# Mutating a minibinder against the ribosomal silencing factor RsfS

RsfS is a bacterial protein that dampens translation by keeping the two ribosomal subunits apart. The target here was RsfS from Porphyromonas, and the site spanned several strands, neighboring loops and a helical stretch rich in aromatic and other hydrophobic side chains.

Target sequence: MTTSTTTHERTEALVHSIVEGLRAKKGHAITILDLHRLHDRPTDYMIIAESNSPTGISTLEESVREVVEEQAGERPIRVHKGSGEWIAMDYVDAMVHLFTPELRTFYHLEQMWEDADMTRLEDEA

Starting binder, 75 residues: MEEEEKRRRAERLLEKIEKLKEIVKKPPPPREILQLLLSSLKKAFDEIDVDEEDEEIVERIEEILREIDRILFEQ

Predicted starting complex, target first:
Amino acid sequence: MTTSTTTHERTEALVHSIVEGLRAKKGHAITILDLHRLHDRPTDYMIIAESNSPTGISTLEESVREVVEEQAGERPIRVHKGSGEWIAMDYVDAMVHLFTPELRTFYHLEQMWEDADMTRLEDEA
Amino acid sequence: MEEEEKRRRAERLLEKIEKLKEIVKKPPPPREILQLLLSSLKKAFDEIDVDEEDEEIVERIEEILREIDRILFEQ
Repeated sequence: MTTSTTTHERTEALVHSIVEGLRAKKGHAITILDLHRLHDRPTDYMIIAESNSPTGISTLEESVREVVEEQAGERPIRVHKGSGEWIAMDYVDAMVHLFTPELRTFYHLEQMWEDADMTRLEDEA
Repeated sequence: MEEEEKRRRAERLLEKIEKLKEIVKKPPPPREILQLLLSSLKKAFDEIDVDEEDEEIVERIEEILREIDRILFEQ
């Protein structure tokens, strides 16, 4: 019980820092999938967000990396940038997926996790 | 009841595996992240009691998992 609370608090801080990094550079359509109740989960949380261009996605990736390190002391174990239209960041207890809107619709990765607890954040003006 | 629960678990897993297959066949996404997702689905499949599941669904899951492996690890 007590140890679970400590681990939970660290993961919640990680997710909060990821969202702060995304908001700092105008990430939009931010969606948080809480996977804790899923037997088939690859991680505890998935955070999905959009930017309209590969440059915007690269800016989001840099912001998340910087903010998460500053606020939570975490670094990703893997970052996959490909062509820059889908960047994935693996923080072990959370994964971040950054898409252009076209590729988000094309892959529809969140459809795999329709049984997760989903929170869609409002975009900031 | 129990039969519906088991069918829904295997059928939901099949749906996720079919979606992963669609993703891996499209323009090259991050292979290592997709391999991690695949490993999670394989673990979930290993934990299903195959003796109590629809044989056709189990066989489809196995076939698709082998196909995804081929795409991700061999080409």

The binder initially met this site with two helices and the loop between them. Its first helix lay against the target's Met112, its loop reached the target's Trp86, Phe106 and Tyr107, and its second helix ran from the target's His80 to Asp40.

All structures and effects described here were computed, and none was measured. Each variant was built on the running best and compared with it, and only improvements were carried forward.

## Glu15Arg

The Glu15Arg variant was predicted to bind about as tightly as the starting design. Neither glutamate nor arginine made a steady target contact from this position in the first helix, which may be why reversing the charge mattered little here. The starting design remained the running best.

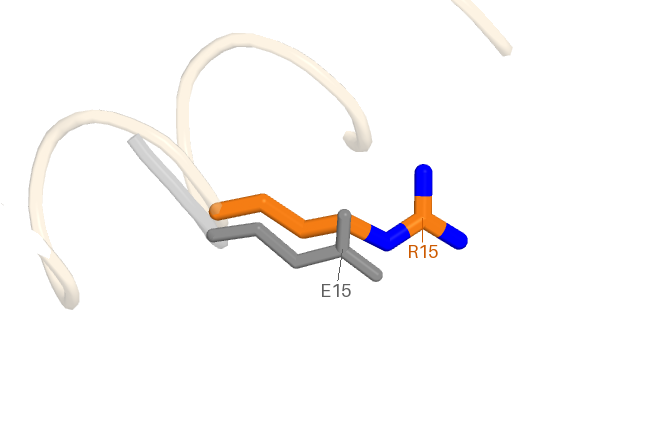
Glu15Arg, with the old side chain gray and the new one orange; target residues, blue in close-ups, are too distant to appear here. Here and below, any dashes link polar atoms that lie close in one sampled model; the discussion ignores those that don't recur across predictions.

## Pro29Val

With Pro29Val in place, predicted binding rose sharply. Proline in the binder's loop had only grazed the target's Tyr107, whereas valine packed against both Tyr107 and Trp86. The binder's Leu37 also gained contact with the target's Met112. A branched hydrophobic side chain plausibly fitted these two aromatic rings better, and removing proline may have let the backbone adjust. This became the running best.

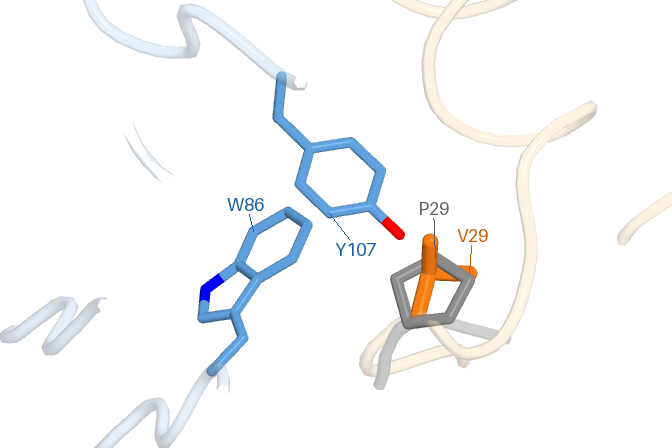
Pro29Val with the target's Trp86 and Tyr107.

## Leu20Val/Ser40Glu

The bottom line on Leu20Val/Ser40Glu was much poorer predicted binding. In the first helix, valine kept leucine's contact with the target's Met112. In the second, glutamate still touched the target's Pro42, as serine had, but brought a negative charge close to the target's Asp90. Repulsion is a reasonable suspect, although neither mutation was tested alone.

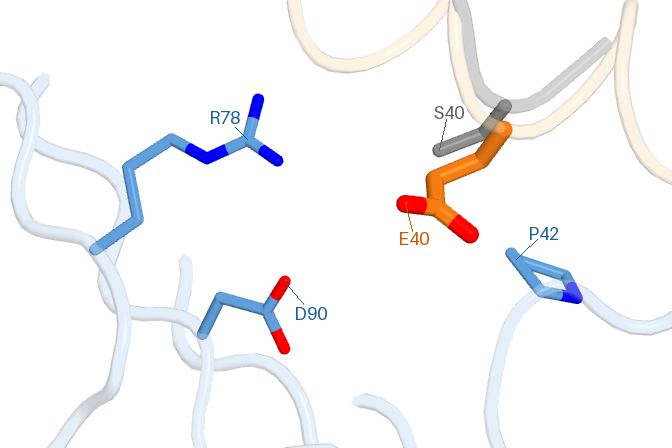
Ser40Glu with the target's Pro42, Arg78 and Asp90, the old binder overlaid on the new pose.

## Pro28Leu/Ala44Val

Under Pro28Leu/Ala44Val, modelled binding was better. Valine in the second helix extended alanine's contact with the target's Asp40 to include His39. Leucine in the loop only brushed the target, and the backbone hydrogen bond to the target's Tyr107 now came from binder position 27 instead of 28. Either added packing or an adjusted loop could have helped. Both mutations entered the running best.

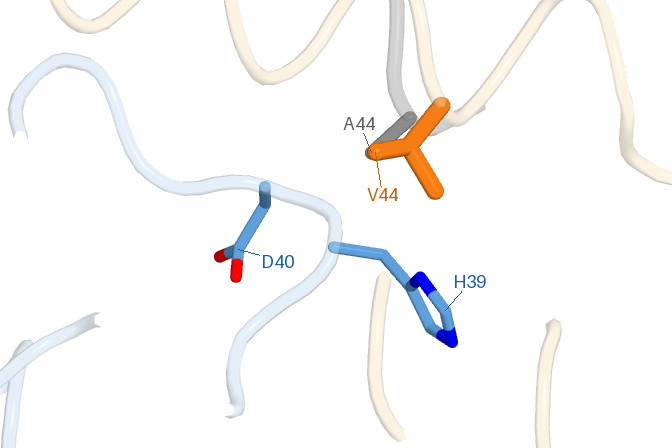
Ala44Val with the target's His39 and Asp40.

## Leu28Glu/Val29Phe

The Leu28Glu/Val29Phe variant's predicted affinity decreased. Glutamate formed hydrogen bonds to the target's Ser83, which leucine had hardly reached. Phenylalanine, despite its size, lost valine's packing on the target's Trp86 and Tyr107 and made only glancing contacts. The lost packing may have outweighed the new hydrogen bonds, but the two effects could not be separated.

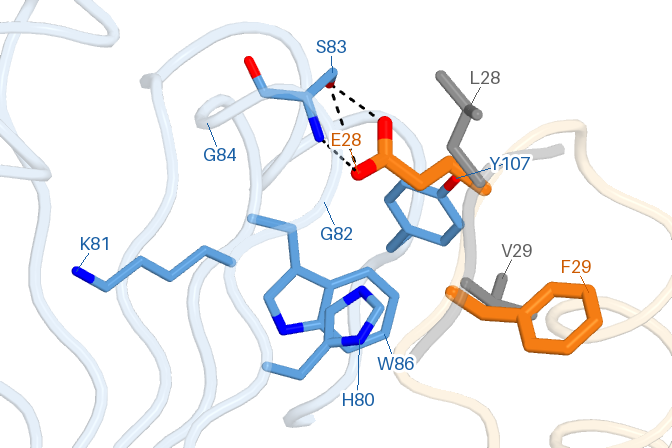
Leu28Glu/Val29Phe with target residues including His80, Ser83, Trp86 and Tyr107.

## Glu15Arg/Ser40His

The complex with the Glu15Arg/Ser40His variant was predicted to be far less tight than with the running best. Arginine only skimmed the target's Glu114. Histidine kept serine's contact with the target's Pro42 and added hydrogen bonds to the target backbone at Asp40 and Arg41. Meanwhile, the binder's Leu20 and Leu37 both lost contact with the target's Met112. The bulkier histidine may have disturbed that packing, though arginine could share the blame.

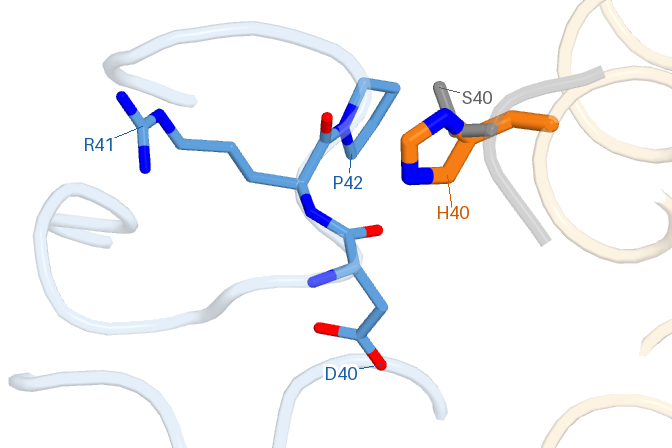
Ser40His with the target's Asp40, Arg41 and Pro42.

## Leu28Gly/Leu41Phe

With Leu28Gly/Leu41Phe in place, computed binding fell steeply. Phenylalanine in the second helix retained leucine's contact with the target's Asp40 and also reached Met112 and Trp113. Glycine in the loop scarcely touched the target's Tyr107, and the binder's neighboring Pro27 came away from the target's Phe106. Extra hydrophobic contacts did not guarantee a gain, and this pair alone could not show which mutation was costly.

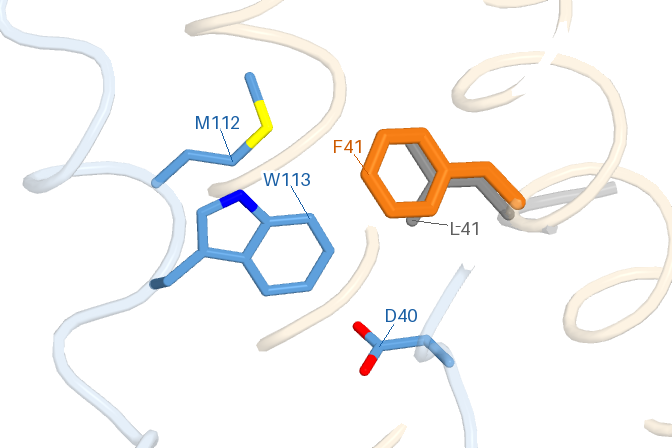
Leu41Phe with the target's Asp40, Met112 and Trp113.

## Leu37Val

The bottom line on Leu37Val was essentially unchanged predicted binding. From the second helix, valine packed against the same target residues as leucine: Pro42, Met112 and Trp113. This hydrophobic patch apparently accepted either branched side chain. With no clear gain, the running best kept leucine.

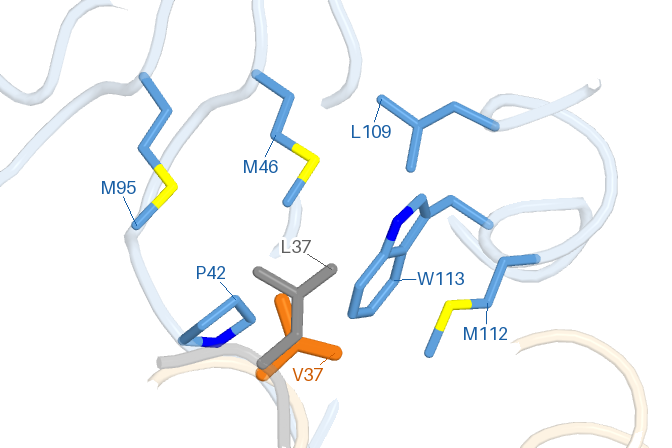
Leu37Val with target residues including Pro42, Met112 and Trp113.

## Leu41Met

Under Leu41Met, predicted binding was much worse. Methionine traded leucine's contact with the target's Asp40 for one with Trp113. Elsewhere, the binder's Pro27, Val29 and Leu37 lost their respective contacts with the target's Phe106, Trp86 and Met112. The longer, more flexible side chain may have changed how the second helix sat, loosening packing as far away as the loop.

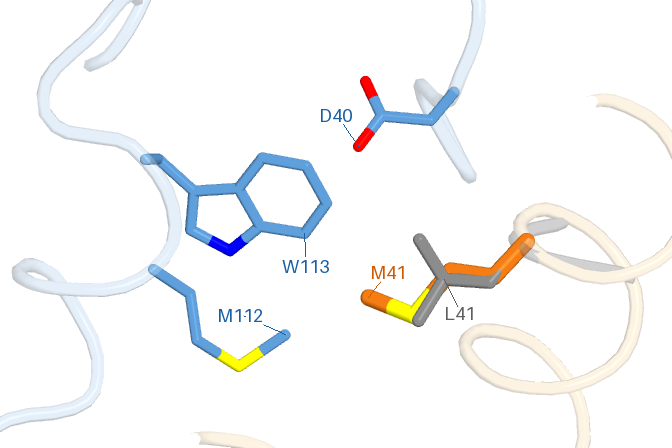
Leu41Met with the target's Asp40, Met112 and Trp113.

## Leu28Gly

The Leu28Gly variant's computed affinity decreased greatly, so glycine could do serious damage without Leu41Phe. Leucine had only brushed the target's His80, Ser83 and Tyr107, and glycine still brushed Tyr107, while the binder's Val44 lost the target's His39. These small changes hardly explain the drop. One possibility is that glycine made the loop too flexible to hold its neighbors in position.

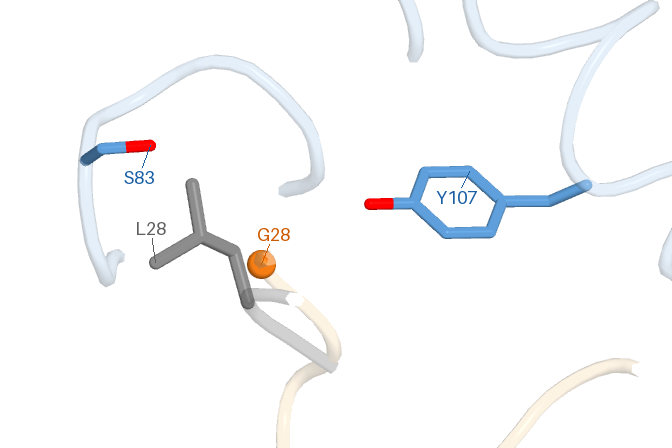
Leu28Gly with the target's Ser83 and Tyr107.

## Lys26Asp

The Lys26Asp variant was predicted to bind far less tightly than the running best. Lysine in the binder's loop had lain against the target's Phe106 and Tyr107 and hydrogen-bonded to the Phe106 backbone. The variant could not be placed reliably, leaving its contacts unknown. Aspartate is short and negative, so it probably could supply neither lysine's reach nor its hydrogen bond donor.

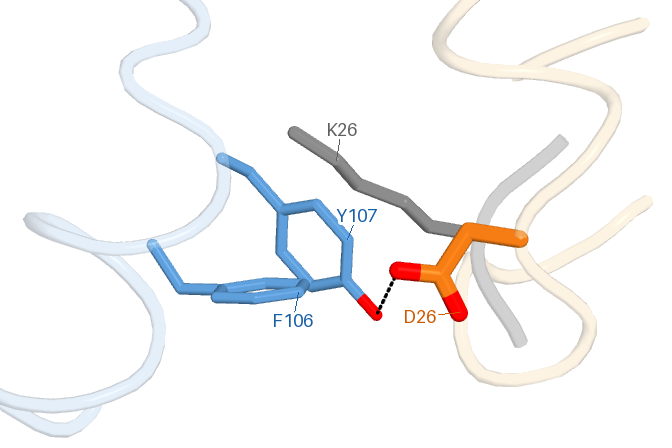
Lys26Asp with the target's Phe106 and Tyr107.

## Pro30Ala

With Pro30Ala in place, modelled binding fell sharply. Proline in the loop had rested on the target's His80 and Trp86, and alanine kept only Trp86. The binder also shifted, and its Lys16 lost a salt bridge to the target's Asp40. Proline's ring likely provided both a packing surface and a backbone constraint that helped orient the helices.

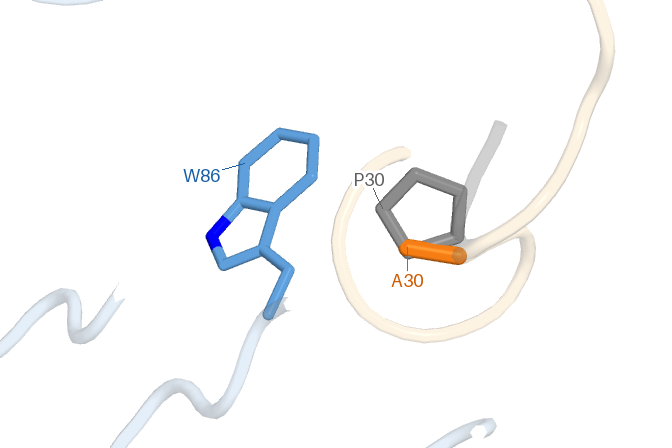
Pro30Ala with the target's Trp86, the old binder overlaid on the new pose.

## Lys26Leu/Ile33Tyr

The bottom line on Lys26Leu/Ile33Tyr was far poorer predicted binding. No trustworthy arrangement of the complex emerged, so only the old contacts offered clues. Leucine's side chain could not reproduce lysine's hydrogen bond to the target's Phe106. Tyrosine may have been too large for the space in which isoleucine, on the second helix, met the target's Arg78 and Ala88. Either or both could have been responsible.

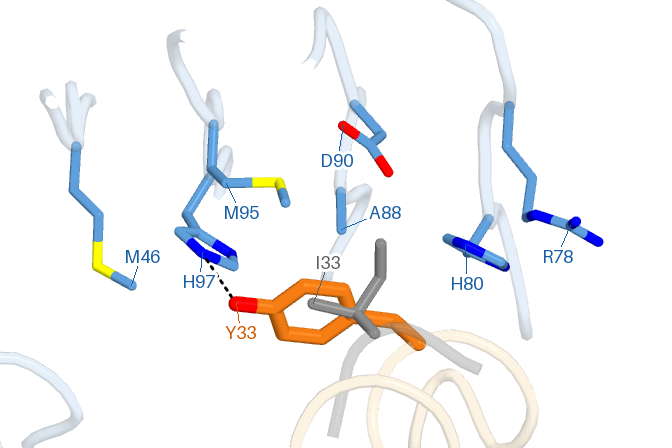
Ile33Tyr with target residues including Arg78, His80 and Ala88.

## Leu36Ala/Val44Ser

Under Leu36Ala/Val44Ser, computed binding was worse. Both mutations trimmed hydrophobic surface from the second helix. Leucine had packed against the target's Arg78 and Met95, while alanine hardly reached Arg78. Serine kept valine's contact with the target's Asp40 but lost His39. Thinner packing would explain the decline, though each mutation's share remained unknown.

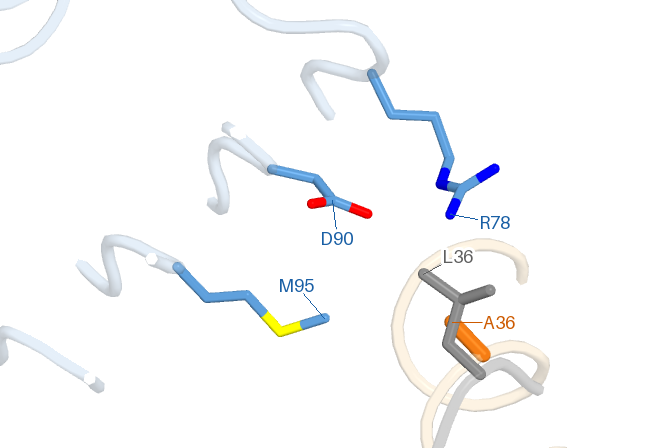
Leu36Ala with the target's Arg78, Asp90 and Met95.

## Glu15Arg on the updated binder

This time, the Glu15Arg variant's predicted affinity decreased. Again, neither side chain held a steady target contact. The binder's Lys19 gained contacts with the target's Tyr107, His108 and Gln111, while its Leu36 lost the target's Met95, a mixed picture that does not explain the result. A mutation that was neutral in the starting design did not stay neutral in a slightly different sequence.

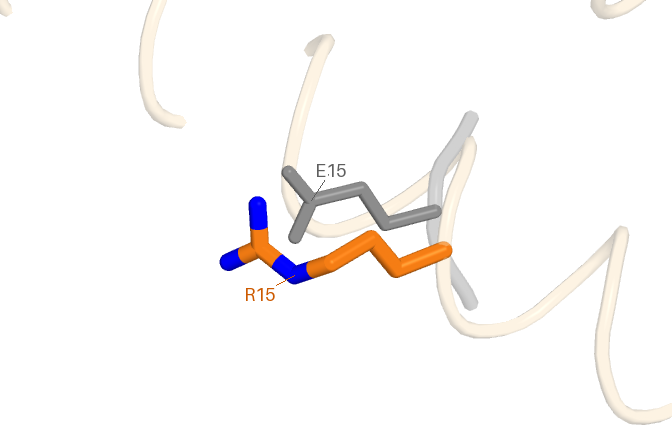
Glu15Arg, with no target residue near enough to be drawn.

## Ile33Leu

The complex with the Ile33Leu variant was predicted to be much less tight than with the running best. Isoleucine had packed against the target's Arg78 and Ala88, but leucine met Met95 and His97 instead. The binder's Leu36 lost the target's Met95, and its Leu37 lost the target's Met112. Because the two side chains are isomers, the position of the branch seems to have mattered against these target strands.

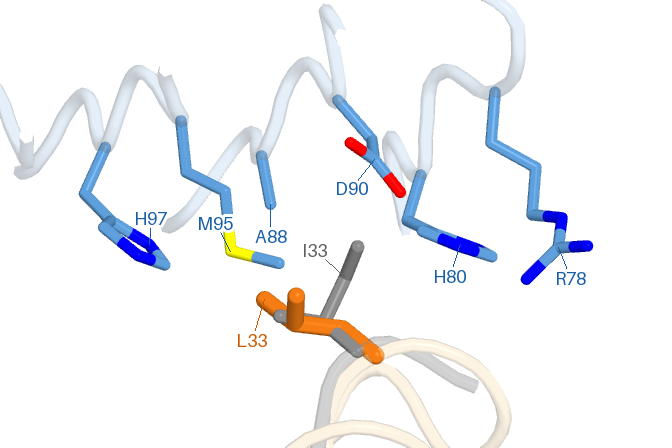
Ile33Leu with target residues including Arg78, Ala88, Met95 and His97.

## Leu34Gln

With Leu34Gln in place, predicted binding fell. Leucine in the second helix had only grazed the target's Trp86, and glutamine made no lasting target contact. Even so, the binder shifted, separating its Lys16 from the target's Asp40 and its Ile23 from the target's Trp86. Leucine may have supported the binder's own fold in a way that polar glutamine could not.

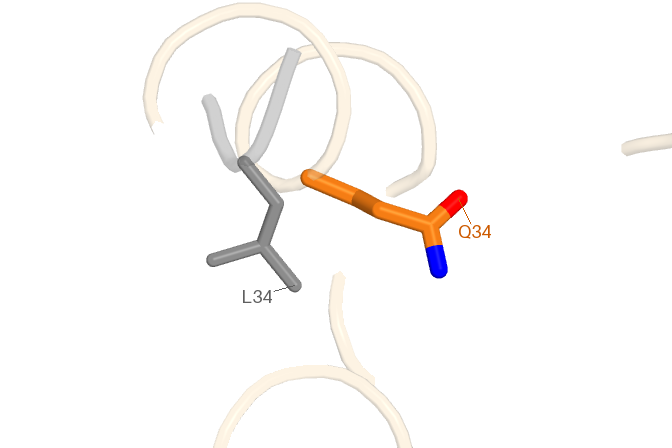
Leu34Gln, the old binder overlaid on the new pose, with no target residue near enough to be drawn.

## The final design and what RsfS wants from a binder

The best design overall was Pro28Leu/Pro29Val/Ala44Val. It was predicted to bind far better than the starting design, and its interface was modelled with confidence.

Final sequence: MEEEEKRRRAERLLEKIEKLKEIVKKPLVPREILQLLLSSLKKVFDEIDVDEEDEEIVERIEEILREIDRILFEQ

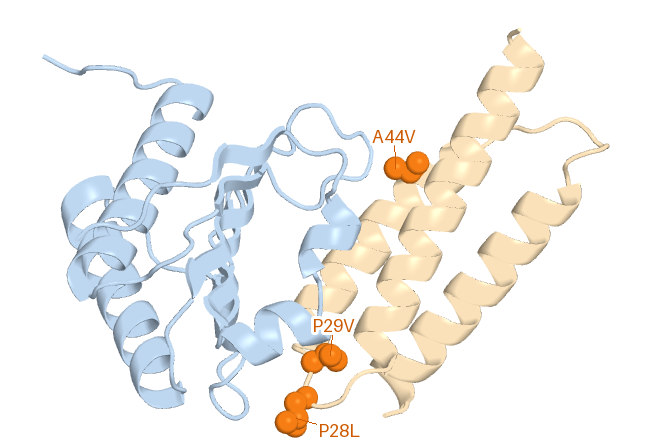
The final complex, with the target pale blue, the binder pale orange and the Pro28Leu/Pro29Val/Ala44Val side chains as orange spheres.

The predictions favored a binder loop fitted closely to the target's Trp86, Phe106 and Tyr107. In that loop, they preferred compact, branched Val29, the clearest single gain, along with rigid Pro30 and a long hydrogen bond donor in Lys26.

On the second helix, they favored aliphatic side chains of particular shapes: isoleucine at 33 against the target's Arg78 and Ala88, leucine or valine at 37 against its Pro42, Met112 and Trp113, and leucine at 41 beside its Asp40. The binder's Leu36, Val44 and small Ser40 were supported only by paired mutations. On the first helix, Leu20 and Ile23 covered the target's Met112, and Lys16 formed salt bridges with the target's Asp40 and Asp115, though none was tested alone.

The predictions argued against glycine at binder position 28, aspartate at 26, alanine at 30, leucine at 33 and methionine at 41, and more tentatively against bulk at 29 or a large or acidic residue at 40. They also favored keeping the binder's Glu15 and hydrophobic Leu34, even though these made little or no contact with the target.